# Editing an antibody Fv against the Neisseria ribonuclease P protein component

Target, with residues named without a prefix: MQVLQSDINPYGHARLGLVVGKKAAKRANERNYMKRVIREWFRCHKNELPPRDFVVRVKQRFDRSSFTEARRELAQLMLSQKS

Starting Fv, with heavy (H:) and light (L:) chains each numbered sequentially: VH: EVQLVQSGAEVKKPGASVKVSCKASGYTFTIYRTYWVRQAPGQGLEWIGEILEYSGEANFNEKFKSRATLTVDTSTSTAYLELSSLRSEDTAVYYCARLRLRSYWGQGTLVTVSS VL: DIQMTQSPSSLSASVGDRVTITCKASQNVNYNLAWFQQKPGKAPKGLIYSADLLQSGVPSRFSGSGSGTDFTLTISSLQPEDFATYYCQQRYNNTYTFGQGTKVEIK

All structures and outcomes here are computed predictions, and none has been tested experimentally.

## 1. Candidate L:Y49N

Introduced into the starting design, L:Y49N was a large setback for predicted binding. This framework tyrosine had rested against the target's helical residue L79, and with asparagine the complex could not be modelled confidently. A small polar amide was probably a poor substitute for an aromatic ring against leucine. The starting design remained the running best.

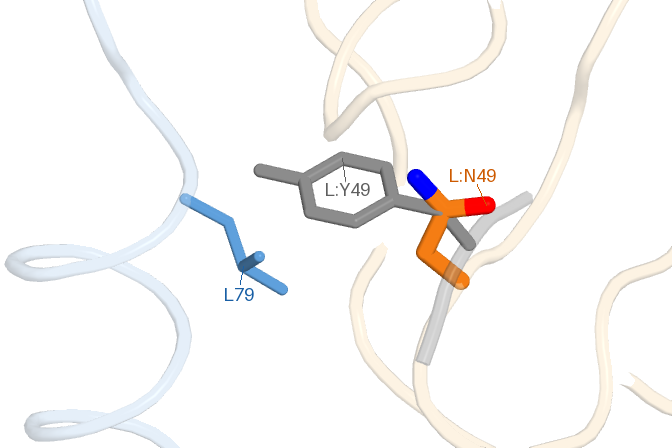
L:Y49N beside target L79, with the old side chain gray, the new one orange and the target residue blue. Here and below, any dashes link polar atoms that lie close in one sampled model; only those that persist from model to model count as bonds in the text.

## 2. Candidate H:R33K/H:L52R

For the H:R33K/H:L52R variant, binding was expected to be stronger than the running best's. H:R33 in CDR-H1 had only grazed N47, and H:L52 in CDR-H2 had only grazed G12. Both replacements hydrogen-bonded to the target's loop residue N47, with the lysine also reaching its backbone. Nearby, H:Y32 engaged E48 and H:Y54 shifted from G12 to I8, while H:L101 lost its packing on Q81.

The exposed carbonyls of a loop plausibly suited these flexible donors, although neither edit was tested alone. Both were carried forward.

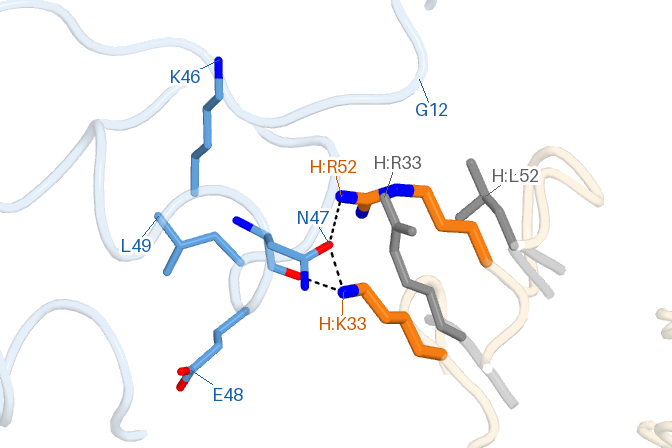
H:R33K/H:L52R with target G12 and the stretch from K46 to L49.

## 3. Candidate L:N32P

Given L:N32P, the variant was expected to surpass the running best in binding the target. The CDR-L1 asparagine had packed against C44 and H45, hydrogen-bonding to H45 and the C44 backbone. Proline kept only the H45 packing, and L:Y31 left F67. In exchange, L:S50 bonded to H45, and L:Y92 and L:Y96 bonded to N47.

Proline restricts the backbone, so it may have held the loop in a shape that helped its neighbours engage. The edit was kept.

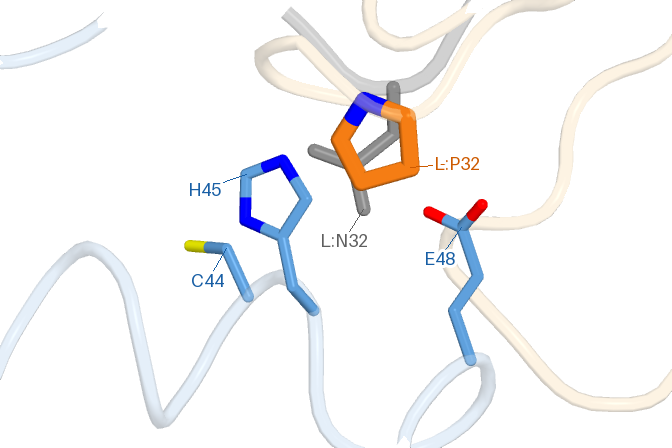
L:N32P beside target C44, H45 and E48.

## 4. Candidate H:R100N/L:R91S

Together, H:R100N/L:R91S dealt a major blow to modelled binding. H:R100 in CDR-H3 had lain against P50 and Q81 and hydrogen-bonded to Q81, whereas asparagine merely brushed E48. In CDR-L3, the salt bridge from L:R91 to E48 became a serine hydrogen bond, and two light-chain bonds to N47 disappeared.

Losing both reach and positive charge around the acidic E48 was a likely cause, but the blame could not be divided between the edits. Neither was retained.

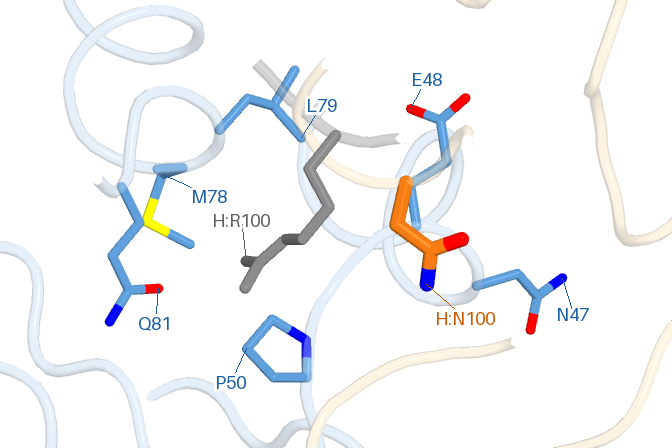
H:R100N with target residues including E48, P50 and Q81.

## 5. Candidate H:I31G

For H:I31G, predicted binding was on par with the running best's. The CDR-H1 isoleucine had made only glancing contacts, and glycine preserved those with I8, P50 and P51. CDR-H3 gained contacts with L79 and Q81, while L:S50 lost its bond to H45. The side chain seemed to contribute little at this stage, and the running best stayed unchanged.

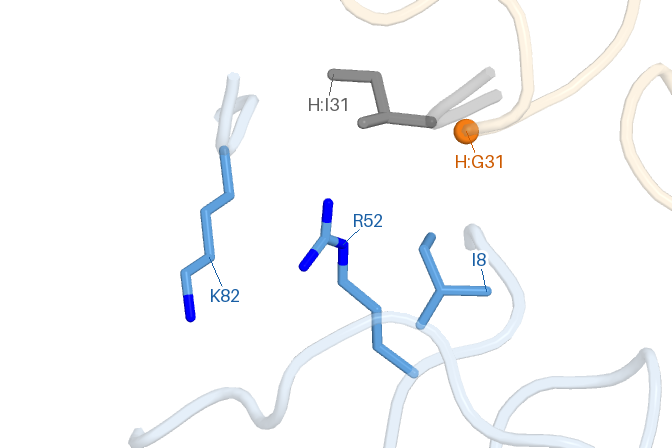
H:I31G near target I8, R52 and K82.

## 6. Candidate H:R52S/L:S50V

With H:R52S/L:S50V, the variant was expected to fall far short of the running best in binding. By now H:R52 only skimmed G12, and serine there found no steady partner. L:S50 in CDR-L2 had hydrogen-bonded to H45 and R71, but valine barely reached either. L:D52 also lost its backbone bond to R72.

Valine has no hydroxyl to offer these polar residues, which could explain the loss, though the heavy-chain edit may have contributed. Both were discarded.

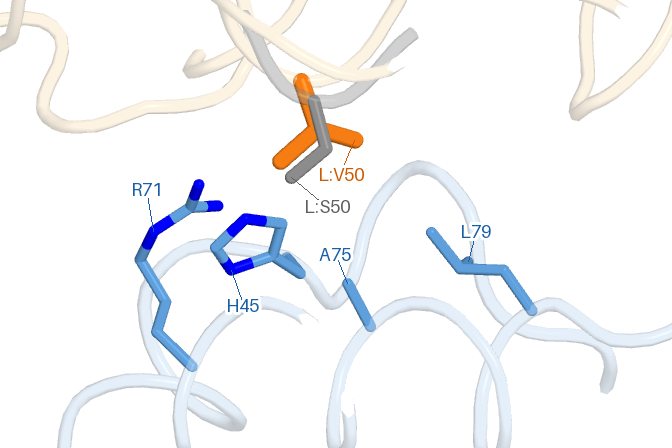
L:S50V among target H45, R71, A75 and L79.

## 7. Candidate L:N30D

In this binder, L:N30D was a setback for computed binding. The CDR-L1 residue still packed against C44, but aspartate placed a negative charge near the target's E40. Since the two side chains are almost the same shape, repulsion was a reasonable explanation. Asparagine stayed.

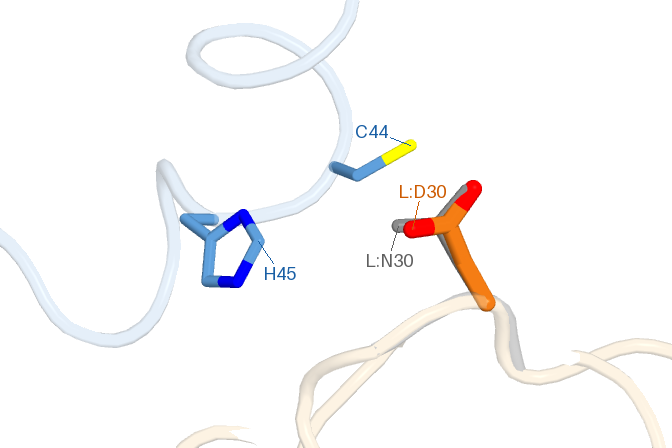
L:N30D beside target C44 and H45.

## 8. Candidate L:P32E

For the L:P32E variant, binding was predicted to be much weaker than the running best's. Proline had sat against H45, whereas glutamate gave no reliable binding arrangement, leaving no new contacts to interpret. Freeing the backbone and adding an acid near E48 were both possible causes. The edit was dropped.

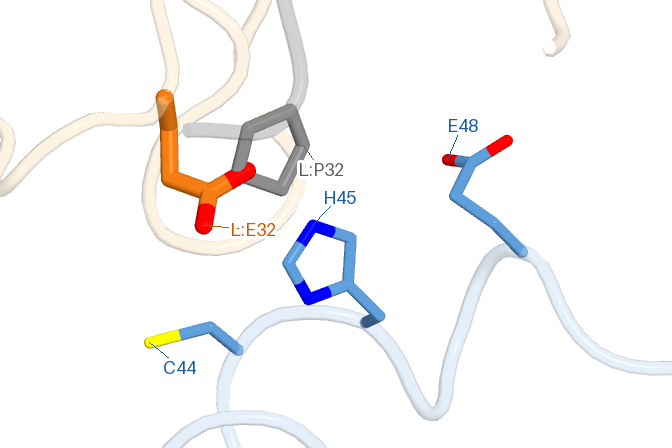
L:P32E with target C44, H45 and E48.

## 9. Candidate L:S50G/L:Y96F

Given L:S50G/L:Y96F, expected binding fell well below that of the running best. Glycine kept the backbone bond to R71 but lost serine's side-chain bonds to H45 and R71. In CDR-L3, phenylalanine could not reproduce tyrosine's bond to the N47 backbone. L:D52 also lost contacts with R72, although CDR-H3 gained some with M78 and L79.

Each edit removed a hydroxyl, suggesting that at least one of these groups mattered. Neither edit went forward.

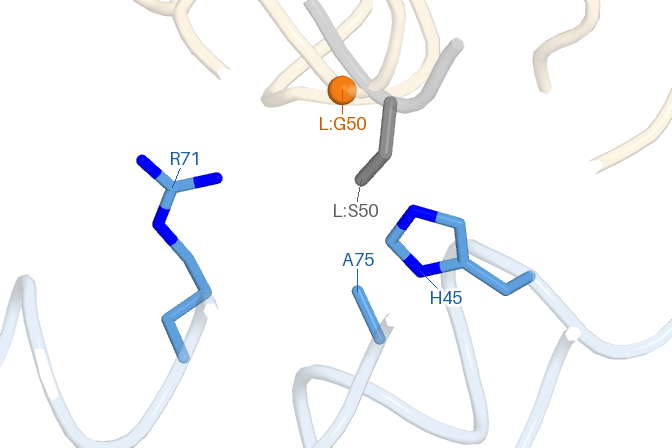
L:S50G near target H45, R71 and A75.

## 10. Candidate H:Y54R/L:Y92N

Introduced together, H:Y54R/L:Y92N were a severe setback for predicted binding. In CDR-H2, arginine still packed against I8 as tyrosine had. In CDR-L3, asparagine barely reached C44, where L:Y92 had packed, and both this position and L:Y96 lost their bonds to N47.

The contacts suggested that the L:Y92 ring helped seat its loop, but a cost from H:Y54R could not be excluded. Both tyrosines stayed.

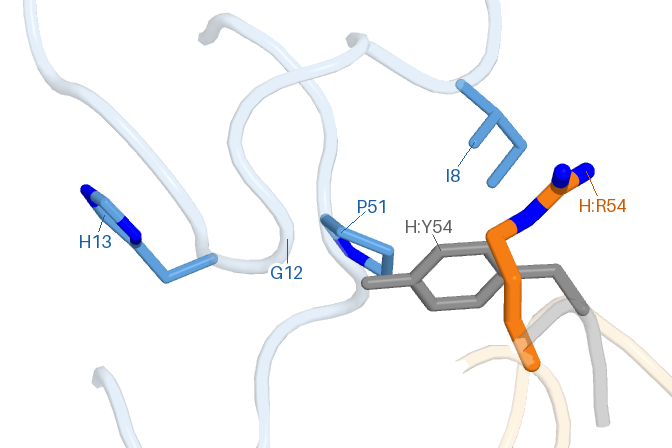
H:Y54R with target I8, G12, H13 and P51.

## 11. Candidate L:P32I

For L:P32I, modelled binding was weaker than the running best's. Isoleucine packed against C44 as well as H45, and contacts appeared elsewhere with N47, F67 and L79. However, the bonds from L:S50 to H45, L:D52 to R72 and L:Y92 to N47 were lost. Extra hydrophobic contact apparently could not replace proline's compact, constrained shape, so proline remained.

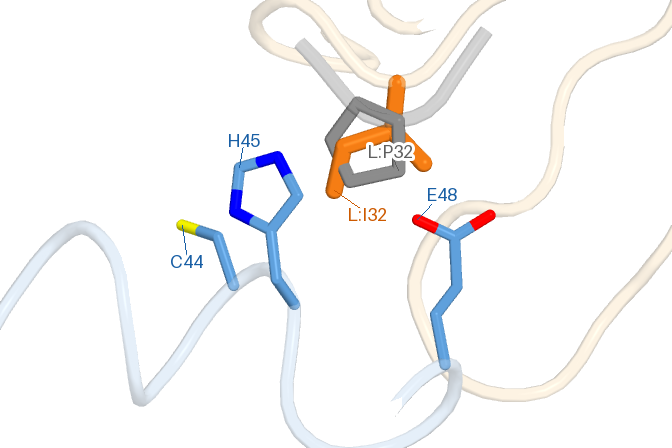
L:P32I beside target C44, H45 and E48.

## 12. Candidate H:L101G

With H:L101G, the variant was expected to bind the target better than the running best. The CDR-H3 leucine had only brushed L79 and S80, whereas glycine hydrogen-bonded to E48 through its backbone. H:R98 gained packing and a hydrogen bond with Q81, and H:I31 settled against the target's R52, although L:S50 lost its bond to H45.

Removing an underused side chain probably let the loop bend into a closer fit. This candidate became the running best.

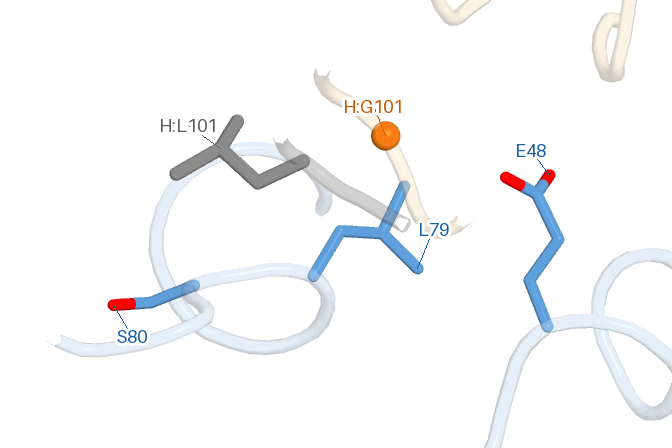
H:L101G near target E48, L79 and S80.

## 13. Candidate L:P32V/L:L53G

Added to this binder, L:P32V/L:L53G set predicted binding back. Valine packed against C44 and H45, much as isoleucine had. In CDR-L2, glycine gave up leucine's packing against the helical residues R72 and Q76, and L:D52 lost its backbone bond to R72.

New contacts from L:Y49 to A75 and L:S50 to H45 apparently did not compensate. Either the missing proline or the lost helix packing could have been responsible, and both edits were set aside.

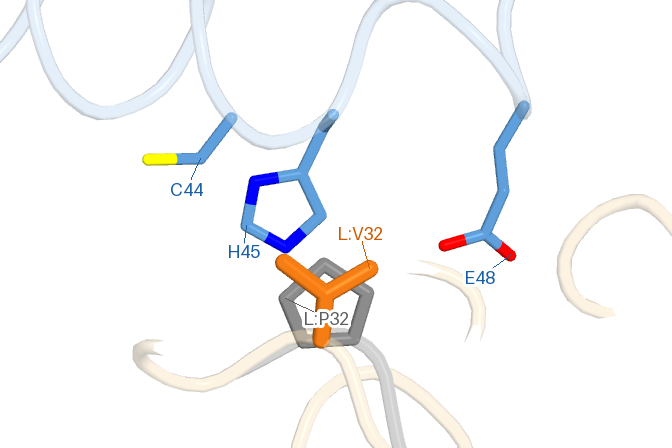
L:P32V with target C44, H45 and E48.

## 14. Candidate H:Y104F

For the H:Y104F variant, binding was expected to match the running best's. Either ring at this CDR-H3 position lay against Q81, so the hydroxyl appeared dispensable. With no clear gain, tyrosine was retained.

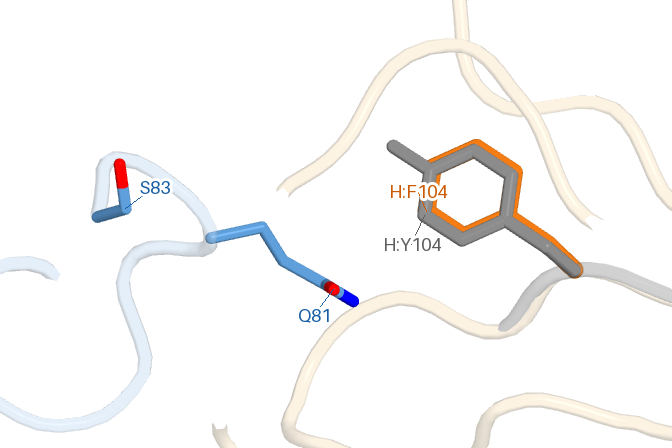
H:Y104F beside target Q81 and S83.

## 15. Candidate H:R98K

Given H:R98K, the variant was predicted to roughly equal the running best in binding. Lysine only grazed Q81, losing the CDR-H3 arginine's hydrogen bond and packing, and H:I31 no longer packed on the target's R52. Other CDR-H3 contacts with Q81 may have cushioned the loss. The running best was unchanged.

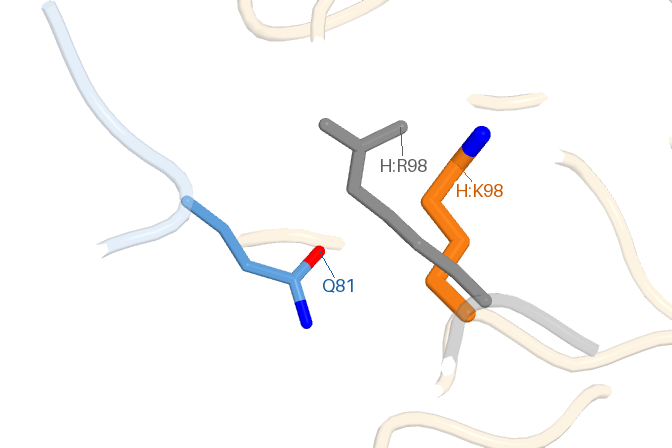
H:R98K beside target Q81.

## 16. Candidate L:N30I

Introduced into this binder, L:N30I reduced predicted binding. Isoleucine packed against C44 as asparagine had, and L:P32 gained contact there too, while H:R98 and H:R100 lost their packing on Q81. The local contacts did not explain the decline. The edit was not kept.

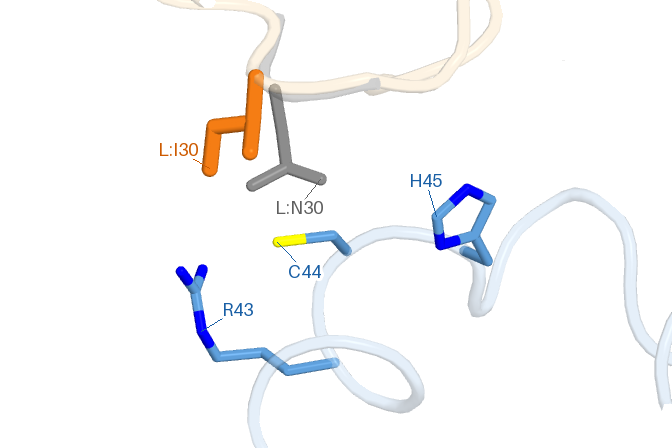
L:N30I near target R43, C44 and H45.

## The overall best design

The best design carried H:R33K/H:L52R/H:L101G/L:N32P. It was predicted to bind far better than the starting Fv, and its interface was modelled with confidence.

Final sequence: VH: EVQLVQSGAEVKKPGASVKVSCKASGYTFTIYKTYWVRQAPGQGLEWIGEIREYSGEANFNEKFKSRATLTVDTSTSTAYLELSSLRSEDTAVYYCARLRGRSYWGQGTLVTVSS VL: DIQMTQSPSSLSASVGDRVTITCKASQNVNYPLAWFQQKPGKAPKGLIYSADLLQSGVPSRFSGSGSGTDFTLTISSLQPEDFATYYCQQRYNNTYTFGQGTKVEIK

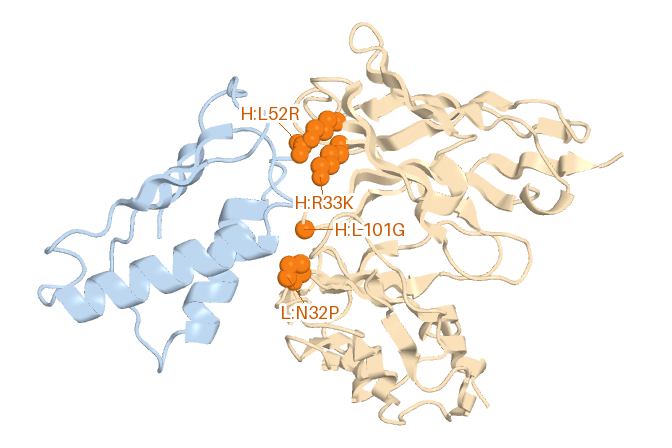
The whole final complex, with the target pale blue, the binder pale orange and the side chains that differ from the start as orange spheres.

## What this target wants from a binder

At the target's N47 and E48, the predictions favored hydrogen-bond partners and positive charge. H:Y32, H:K33 and the L:Y92 backbone bonded to N47, L:Y96 packed against it, and L:R91 formed a salt bridge with E48. The long H:R100 reached from E48 to Q81, where H:R98 and H:Y104 tolerated conservative replacements.

Along the helices, the favored arrangement was an aromatic L:Y49 against L79, a small polar L:S50 at R71, an acidic L:D52 paired with R71 and R72, and a hydrophobic L:L53 against R72 and Q76. Of these, only L:Y49 was edited alone, and L:D52 was never varied. Backbone shape also seemed to matter, with proline preferred at L:32 and glycine at H:101.

The predictions argued against acids at L:30 or L:32, and against isoleucine at either, with asparagine the best residue tried at L:30. They also disfavored shrinking L:Y49 to asparagine, and paired edits that removed the arginines, bonding hydroxyls or packed side chains at the interface.